Interface edits in a minibinder against Thermoanaerobacterium MinD

Target, septum site-determining protein MinD: MQKIVYWSAAELTSKTELAIKRAEKEKGRTVLIDFKEFIPDIYRYYGLEYKSKTELIAMYEGGQSDISQFLNKKNSMYVFTGFDKYEYMKFTPEHLAYIISVLDFDMAVFDVNAGIYFTDTYVALKYADEINVVMEPDNLSYYINAEMIKFVCDNWKIDKAKMTGLIAGKHADVDSAKEITGIKVKKV

Starting design, a 66-residue minibinder: MSKIEKVYEDLQKKLIEDYLKTGSLSAFHKIFYEVLKNLNEEENEELFSMKPKLYKALEKVIEEYQ

Backbone model:
Amino acid sequence: MQKIVYWSAAELTSKTELAIKRAEKEKGRTVLIDFKEFIPDIYRYYGLEYKSKTELIAMYEGGQSDISQFLNKKNSMYVFTGFDKYEYMKFTPEHLAYIISVLDFDMAVFDVNAGIYFTDTYVALKYADEINVVMEPDNLSYYINAEMIKFVCDNWKIDKAKMTGLIAGKHADVDSAKEITGIKVKKV
Amino acid sequence: MSKIEKVYEDLQKKLIEDYLKTGSLSAFHKIFYEVLKNLNEEENEELFSMKPKLYKALEKVIEEYQ
């Protein structure tokens, strides 16, 4: 299963929008995963019913491998509607890794919390095959992302070669973004 | 007490003390970053495994002092 993570140093609406677009373009069996703590919003975007994840901990402890009851179908793809605050507070890295391990799709696209402060971000970046670092098209944004990129590479041993910076705007300075962040960068 | 258990206890204490002084969790990310930057990968994962305990402790303090 290919695992594509959308991440940023600071919270950006464009991060979630790009994750949605990426999932919708895929022709294979695809799951769009809202991993964000407290305020999952992808289910609202699609008008889907939120599905409680409370029983997932018991399923993990029981060694269950079929979590399809926690997925919503939207057209040709599936959506994991995330956690509310009462659920997220109970989930550990081991629980989130279990969820990833039992999903059976060609592609999983993850929308995660910004920064380095959340369990969802840590787990998703660790298991990612591709990391899309979404940035505002300005030098301050590049420096803030560069600091967070350095942190996750140095402290979490995330492979920088998996990272691609994504910036929007016809006047975006891709060369400055590449120089400051030390990663591949493209316009979106 | 292991290194990471001491780190957790100090983190929890700092967050609670800051909340009691300011009435806010606005410094949470700064305090948490200062702890995480000094930990290796295994220690970071272990600290994240303790976050359910941290959230429960913070919620209790917030409820008791409002």

The site on MinD was rich in nonpolar and aromatic residues, including M89, P93, I116, Y117, F118, Y122, F151 and W156. On binder helix 2, H29 and F32 lay against target Y117, while Y33, L36 and K37 met target F151. The binder backbone around the following loop hydrogen-bonded to target N155. Binder helix 3 set F48 among target P93, F118, T119, Y122 and W156, paired E45 with target K126, and brought P52 and Y55 against target M89.

All structures and effects were computed rather than measured, each effect coming from a comparison of predicted interfaces. Every trial was built on, and judged against, the best design up to that point, called the working design.

Trial 1. K56R changed a helix 3 lysine that had no consistent contact with the target. The edit was predicted to be advantageous and was carried forward. The arginine made no lasting contact either, so the contacts did not explain the gain.

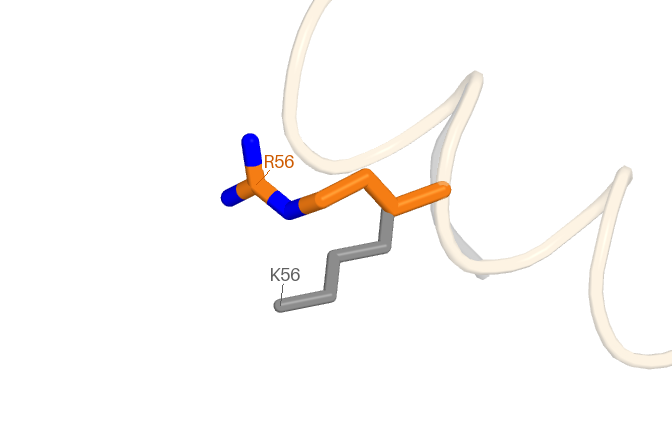
Close-up of K56R, with the old side chain gray and the new one orange; target residues, blue in other close-ups, are too distant to appear. Here and below, any dashes link polar atoms that lie close in one sampled model; the text follows the consensus of the predictions, so the two can differ.

Trial 2. Y65H replaced a tyrosine near the binder's C-terminus that did not engage MinD. It was predicted to be tolerated, with no clear change, and was not adopted. The histidine also stayed out of the interface, and binder L36 lost a contact with target I116 at no evident cost.

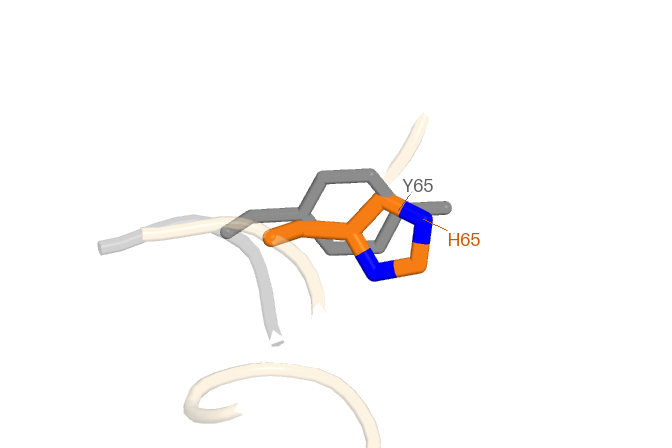
Close-up of Y65H, with no target residue near enough to draw.

Trial 3. Y33F, E41D and K51Q were made together. Binder Y33 had touched target I116 and F151 and hydrogen-bonded to E147. Binder E41 had met target N155 and W156, while K51 had a salt bridge to target E37 and a hydrogen bond to the target Y117 backbone. The set was predicted to be damaging and was dropped. F33 lost the bond to E147, D41 added polar links to target Y122 and K126, and Q51 traded its salt bridge for hydrogen bonding to target T119. The losses may have outweighed the gains, but no single edit could be blamed.

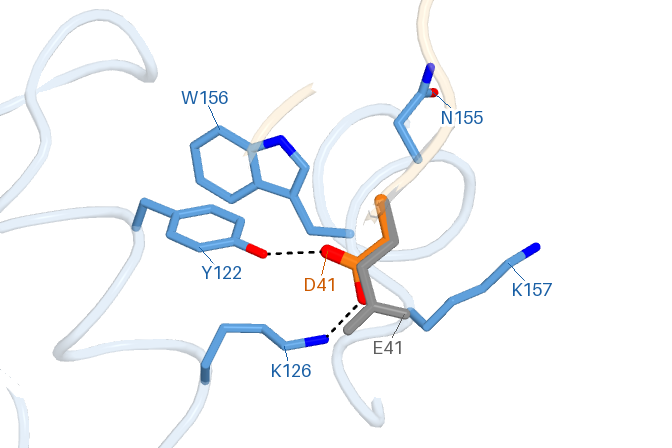
Close-up of E41D with target Y122, K126, N155, W156 and K157.

Trial 4. H29Q altered a helix 2 histidine that rested against target Y117 and F118. Predicted to be damaging, it was not kept. The glutamine reached only Y117, so reduced coverage of this aromatic pair may have mattered in this version of the binder.

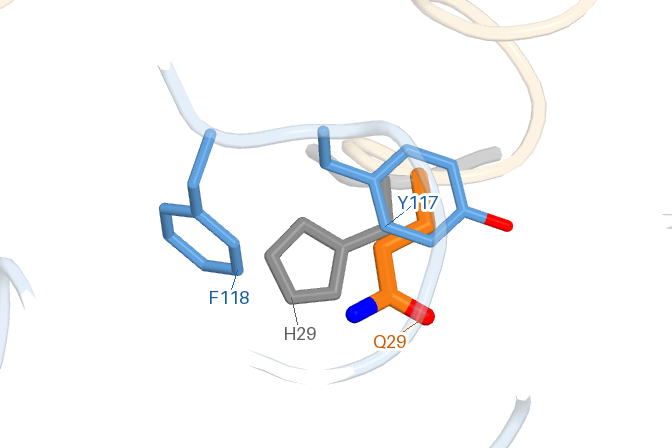
Close-up of H29Q with target Y117 and F118.

Trial 5. N44R replaced a helix 3 asparagine that lay against target W156 and hydrogen-bonded to it. The edit was predicted to be severely damaging and was discarded. The binder could no longer be placed reliably on MinD. A long, charged side chain probably did not fit so close to the tryptophan.

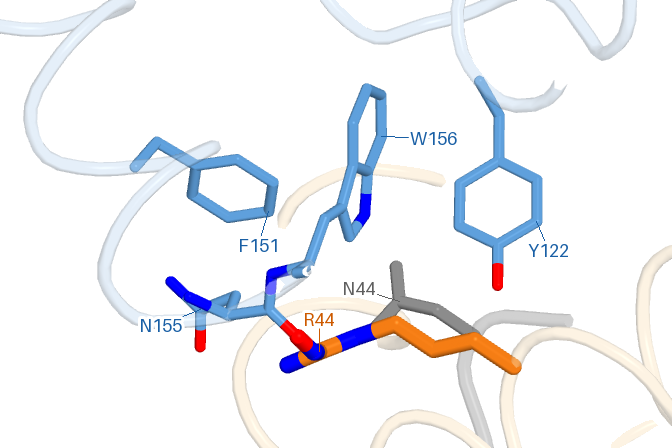
Close-up of N44R with target Y122, F151, N155 and W156.

Trial 6. Y33L changed the helix 2 tyrosine that contacted target I116, E147 and F151. It was predicted to be damaging, and the tyrosine stayed. Leucine retained only the I116 contact. Like the earlier phenylalanine, it had no hydroxyl to offer E147, and losing the ring against F151 may have added to the cost.

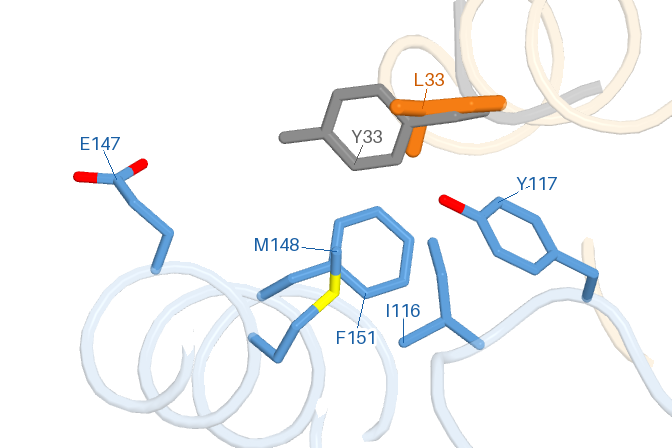
Close-up of Y33L with target I116, Y117, E147, M148 and F151.

Trial 7. E41D was made alone, at the helix 3 glutamate that touched target W156 and shared a backbone hydrogen bond with target N155. It was predicted to be tolerated but neutral, leaving the working design unchanged. Aspartate kept those contacts and gained links to target Y122 and K126. Binder E45 lost its own salt bridge to K126, however, which may have cancelled the benefit.

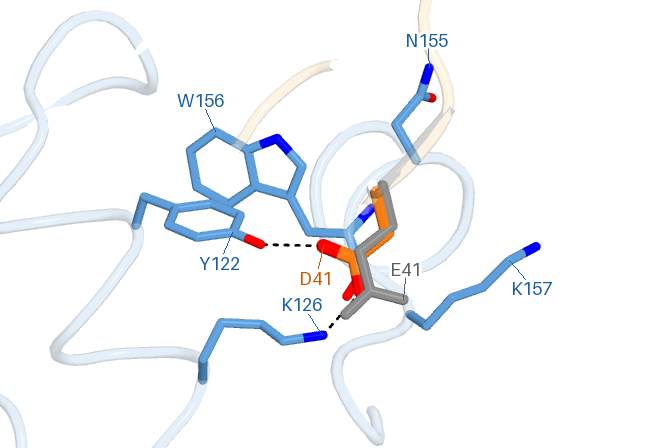
Close-up of E41D beside target Y122, K126, N155 and W156.

Trial 8. Y33F and E41Q were combined with F48L. Binder Y33 had contacted target I116, E147 and F151, and E41 had met target N155 and W156. Binder F48 had sat among target P93, Y117, F118, T119, Y122 and W156. The combination was predicted to be severely damaging and was rejected. No trustworthy complex emerged. Leucine may have underfilled the aromatic pocket, although its effect was not isolated.

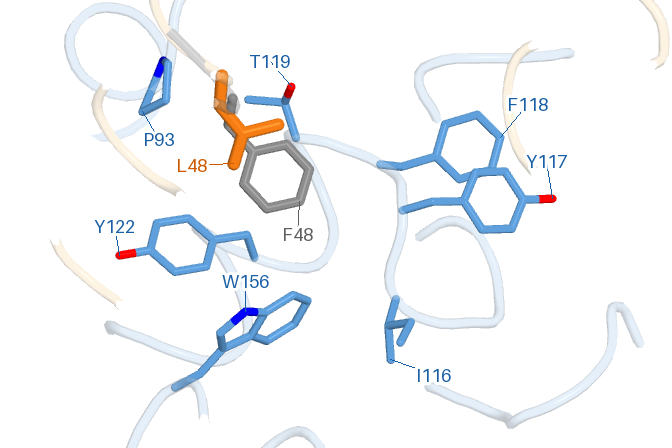
Close-up of F48L with target residues including P93, F118, Y122 and W156.

Trial 9. L36V shortened a helix 2 leucine that leaned on target I116 and F151. This edit was predicted to be severely damaging and was set aside. The binder's position became too uncertain for contacts to be read. Valine has less reach than leucine and suits helices less well, and either property could have been responsible.

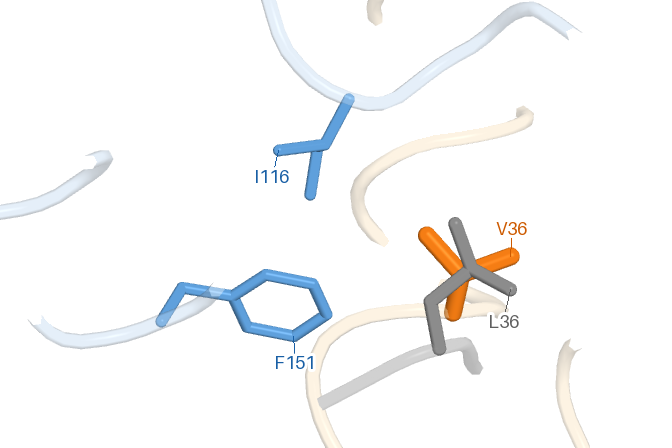
Close-up of L36V with target I116 and F151.

Trial 10. H29Q, L36F and Y55F spanned both interface helices. Binder H29 had touched target Y117 and F118, and L36 had touched target I116 and F151. Binder Y55 had lain against target E37 and M89, hydrogen-bonding to the former. Together the edits were predicted to be severely damaging, and none was kept. No dependable binding mode was found. H29Q alone had cost less, suggesting that extra bulk at position 36, the missing hydroxyl at 55, or both contributed.

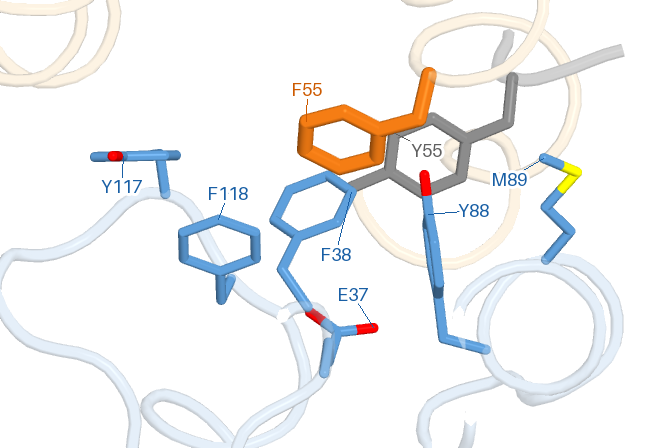
Close-up of Y55F with target residues including E37, F38, Y88 and M89.

Trial 11. F32D put aspartate in place of a helix 2 phenylalanine that adjoined target Y117. It was predicted to be severely damaging and was dropped. The modelled complex was unreliable, plausibly because a short, charged group is costly to shield from water against an aromatic ring.

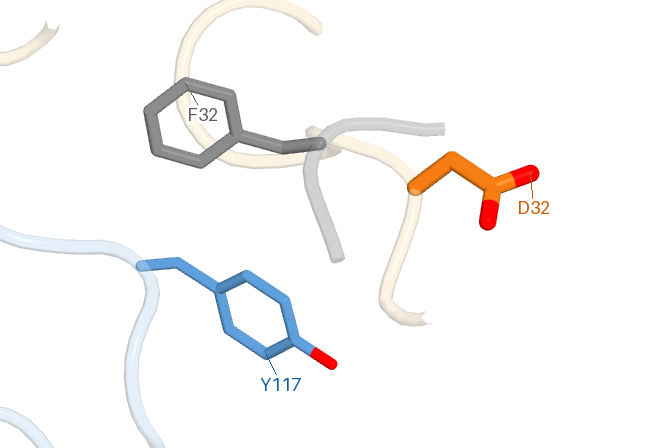
Close-up of F32D with target Y117.

Trial 12. L36N returned to the leucine facing target I116 and F151. The edit, predicted to be severely damaging, was not adopted. The binder had no well-defined placement. Asparagine is close to leucine in size but polar, so this result and L36V together suggested a need for both leucine's shape and its nonpolar character.

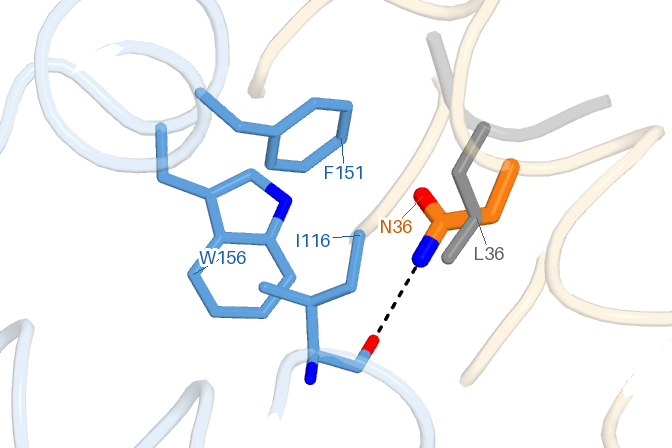
Close-up of L36N with target I116, F151 and W156.

Trial 13. H29S, F48W and K51R were introduced together. Binder H29 had covered target Y117 and F118, F48 had filled the aromatic pocket, and K51 had bonded to target E37 and the Y117 backbone. The set was predicted to be severely damaging and was discarded. No credible arrangement of the chains resulted. Tryptophan may have been too large for the pocket, but the other edits could also have contributed.

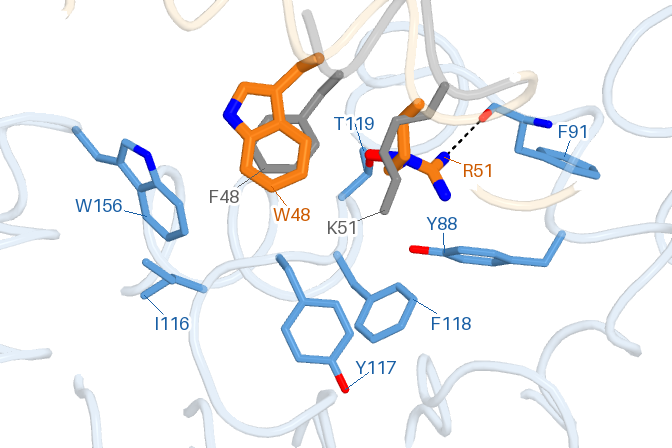
Close-up of F48W and K51R with target residues including Y117, F118, T119 and W156.

Trial 14. S49G removed a helix 3 side chain that only grazed target T92 and P93. It was predicted to be advantageous and entered the working design. Glycine made equally marginal contact with the same residues, leaving the improvement unexplained.

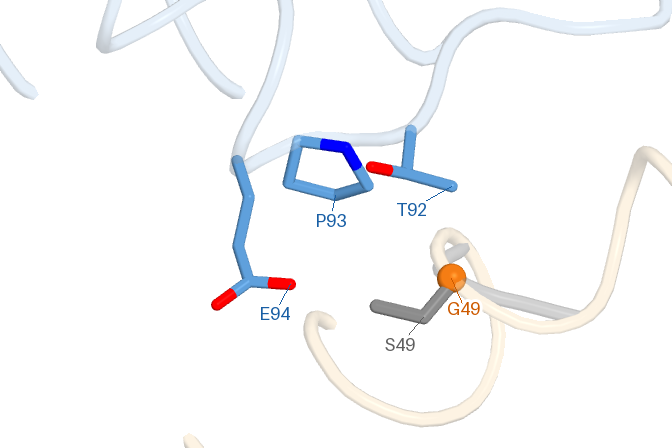
Close-up of S49G with target T92, P93 and E94.

Trial 15. N44S shortened the asparagine that hydrogen-bonded to target W156. This edit was predicted to be advantageous and was retained. Serine preserved both the bond and the close contact with W156, while binder K37 lost contact with target F151. Taken with N44R, the result suggested that a small polar residue best suited this space.

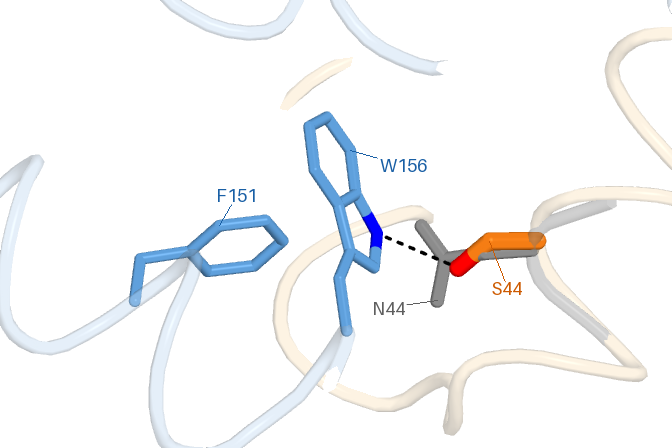
Close-up of N44S with target F151 and W156.

Trial 16. H29K, K30P and M50F were combined. Of the old residues, only H29 had consistently touched the target, at Y117 and F118. The edits were predicted to be damaging and were left out. K29 contacted Y117 alone, and P30 and F50 formed no stable contacts. Binder K51 lost its salt bridge to target E37, and Y55 shifted its packing from E37 to target F38. Proline may have disturbed helix 2, though it was not tested alone.

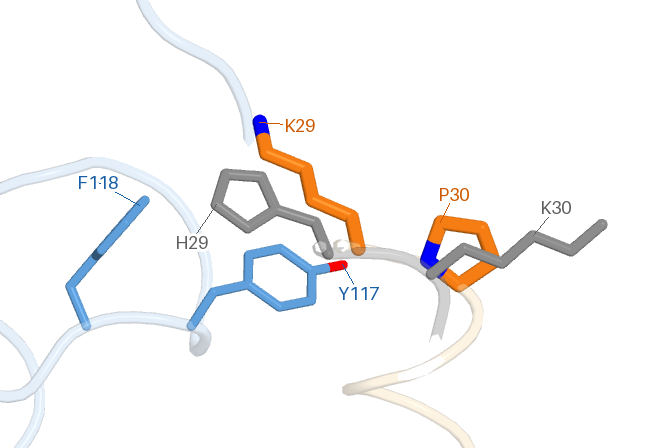
Close-up of H29K and K30P with target Y117 and F118.

Trial 17. K6R, E41A and K51M changed charged residues in helices 1 and 3. Binder K6 had lain outside the interface. E41 by then contacted target Y122, K126, N155 and W156, and K51 bonded to target E37 and the Y117 backbone. The combination was predicted to be advantageous and became the working design. R6 remained uninvolved. A41 lost the K126 salt bridge but still touched W156, and its backbone bonded to Y122 and N155. M51 merely brushed target T119. Elsewhere, binder R56 engaged target M89, Y55 exchanged target E37 for F38, and H29 lost target F118. The removed salt bridges thus seemed dispensable, although no edit could be credited individually.

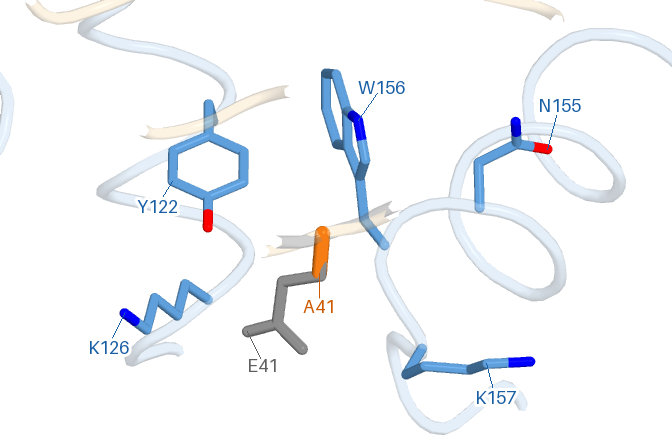
Close-up of E41A with target Y122, K126, N155, W156 and K157.

Trial 18. H29K, F32M and E59D were made together. Binder H29 and F32 had both rested on target Y117, while E59 had formed a salt bridge with target K85 and touched M89. Predicted to be advantageous, the set was adopted. K29 and D59 kept their predecessors' contacts, and M32 only skimmed Y117. Binder F28 gained contact with target F118, while Y33 lost target I116. A small shift of helix 2 might have helped, but the edits' contributions could not be separated.

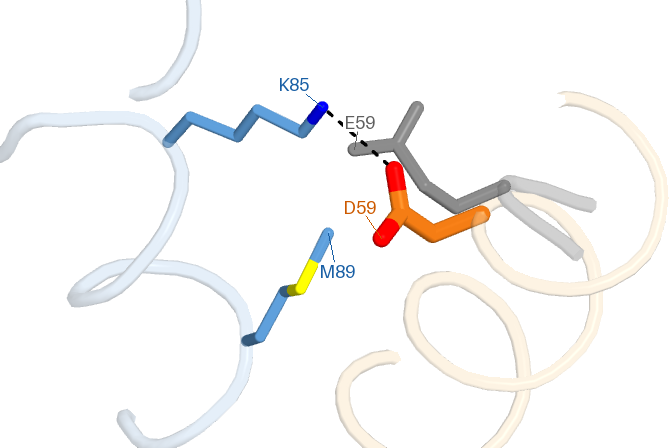
Close-up of E59D with target K85 and M89.

The design from trial 18 was the best overall, carrying K6R, H29K, F32M, E41A, N44S, S49G, K51M, K56R and E59D. It was predicted to be far better than the starting design, and its interface was modelled with confidence.

Final design: MSKIERVYEDLQKKLIEDYLKTGSLSAFKKIMYEVLKNLNAEESEELFGMMPKLYRALDKVIEEYQ

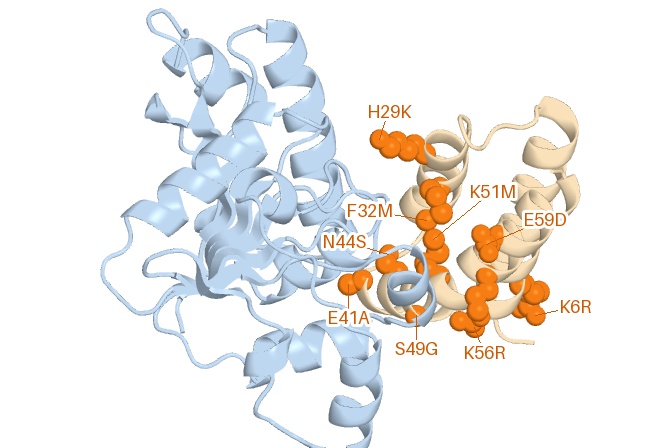
The whole final complex, with the target pale blue, the binder pale orange and side chains that differ from the start as orange spheres.

Overall, the predictions favored a nonpolar core, with binder F48 in the pocket lined by target P93, F118, Y122 and W156, and binder L36 against target I116 and F151. Beside target W156 they favored a small hydrogen-bonding residue at binder position 44. Alanine sufficed at 41, since positions 37, 39 and 41 held target N155 through their backbones. Around this core, binder F28 and K29 covered target F118 and Y117, and Y55 met target F38 and Y88. Binder P52 and R56 lay against target M89, and the acidic E45 and D59 paired with target K126 and K85.

The predictions disfavored a shorter or polar residue at binder position 36, a long charged one at 44, and aspartate at 32, where phenylalanine and methionine were both accommodated. Glutamine at 29 and leucine at 33 carried smaller penalties, although Y33 was not among the final contacts. Replacing F48 or placing proline in helix 2 also appeared best avoided, but that evidence came only from combined edits.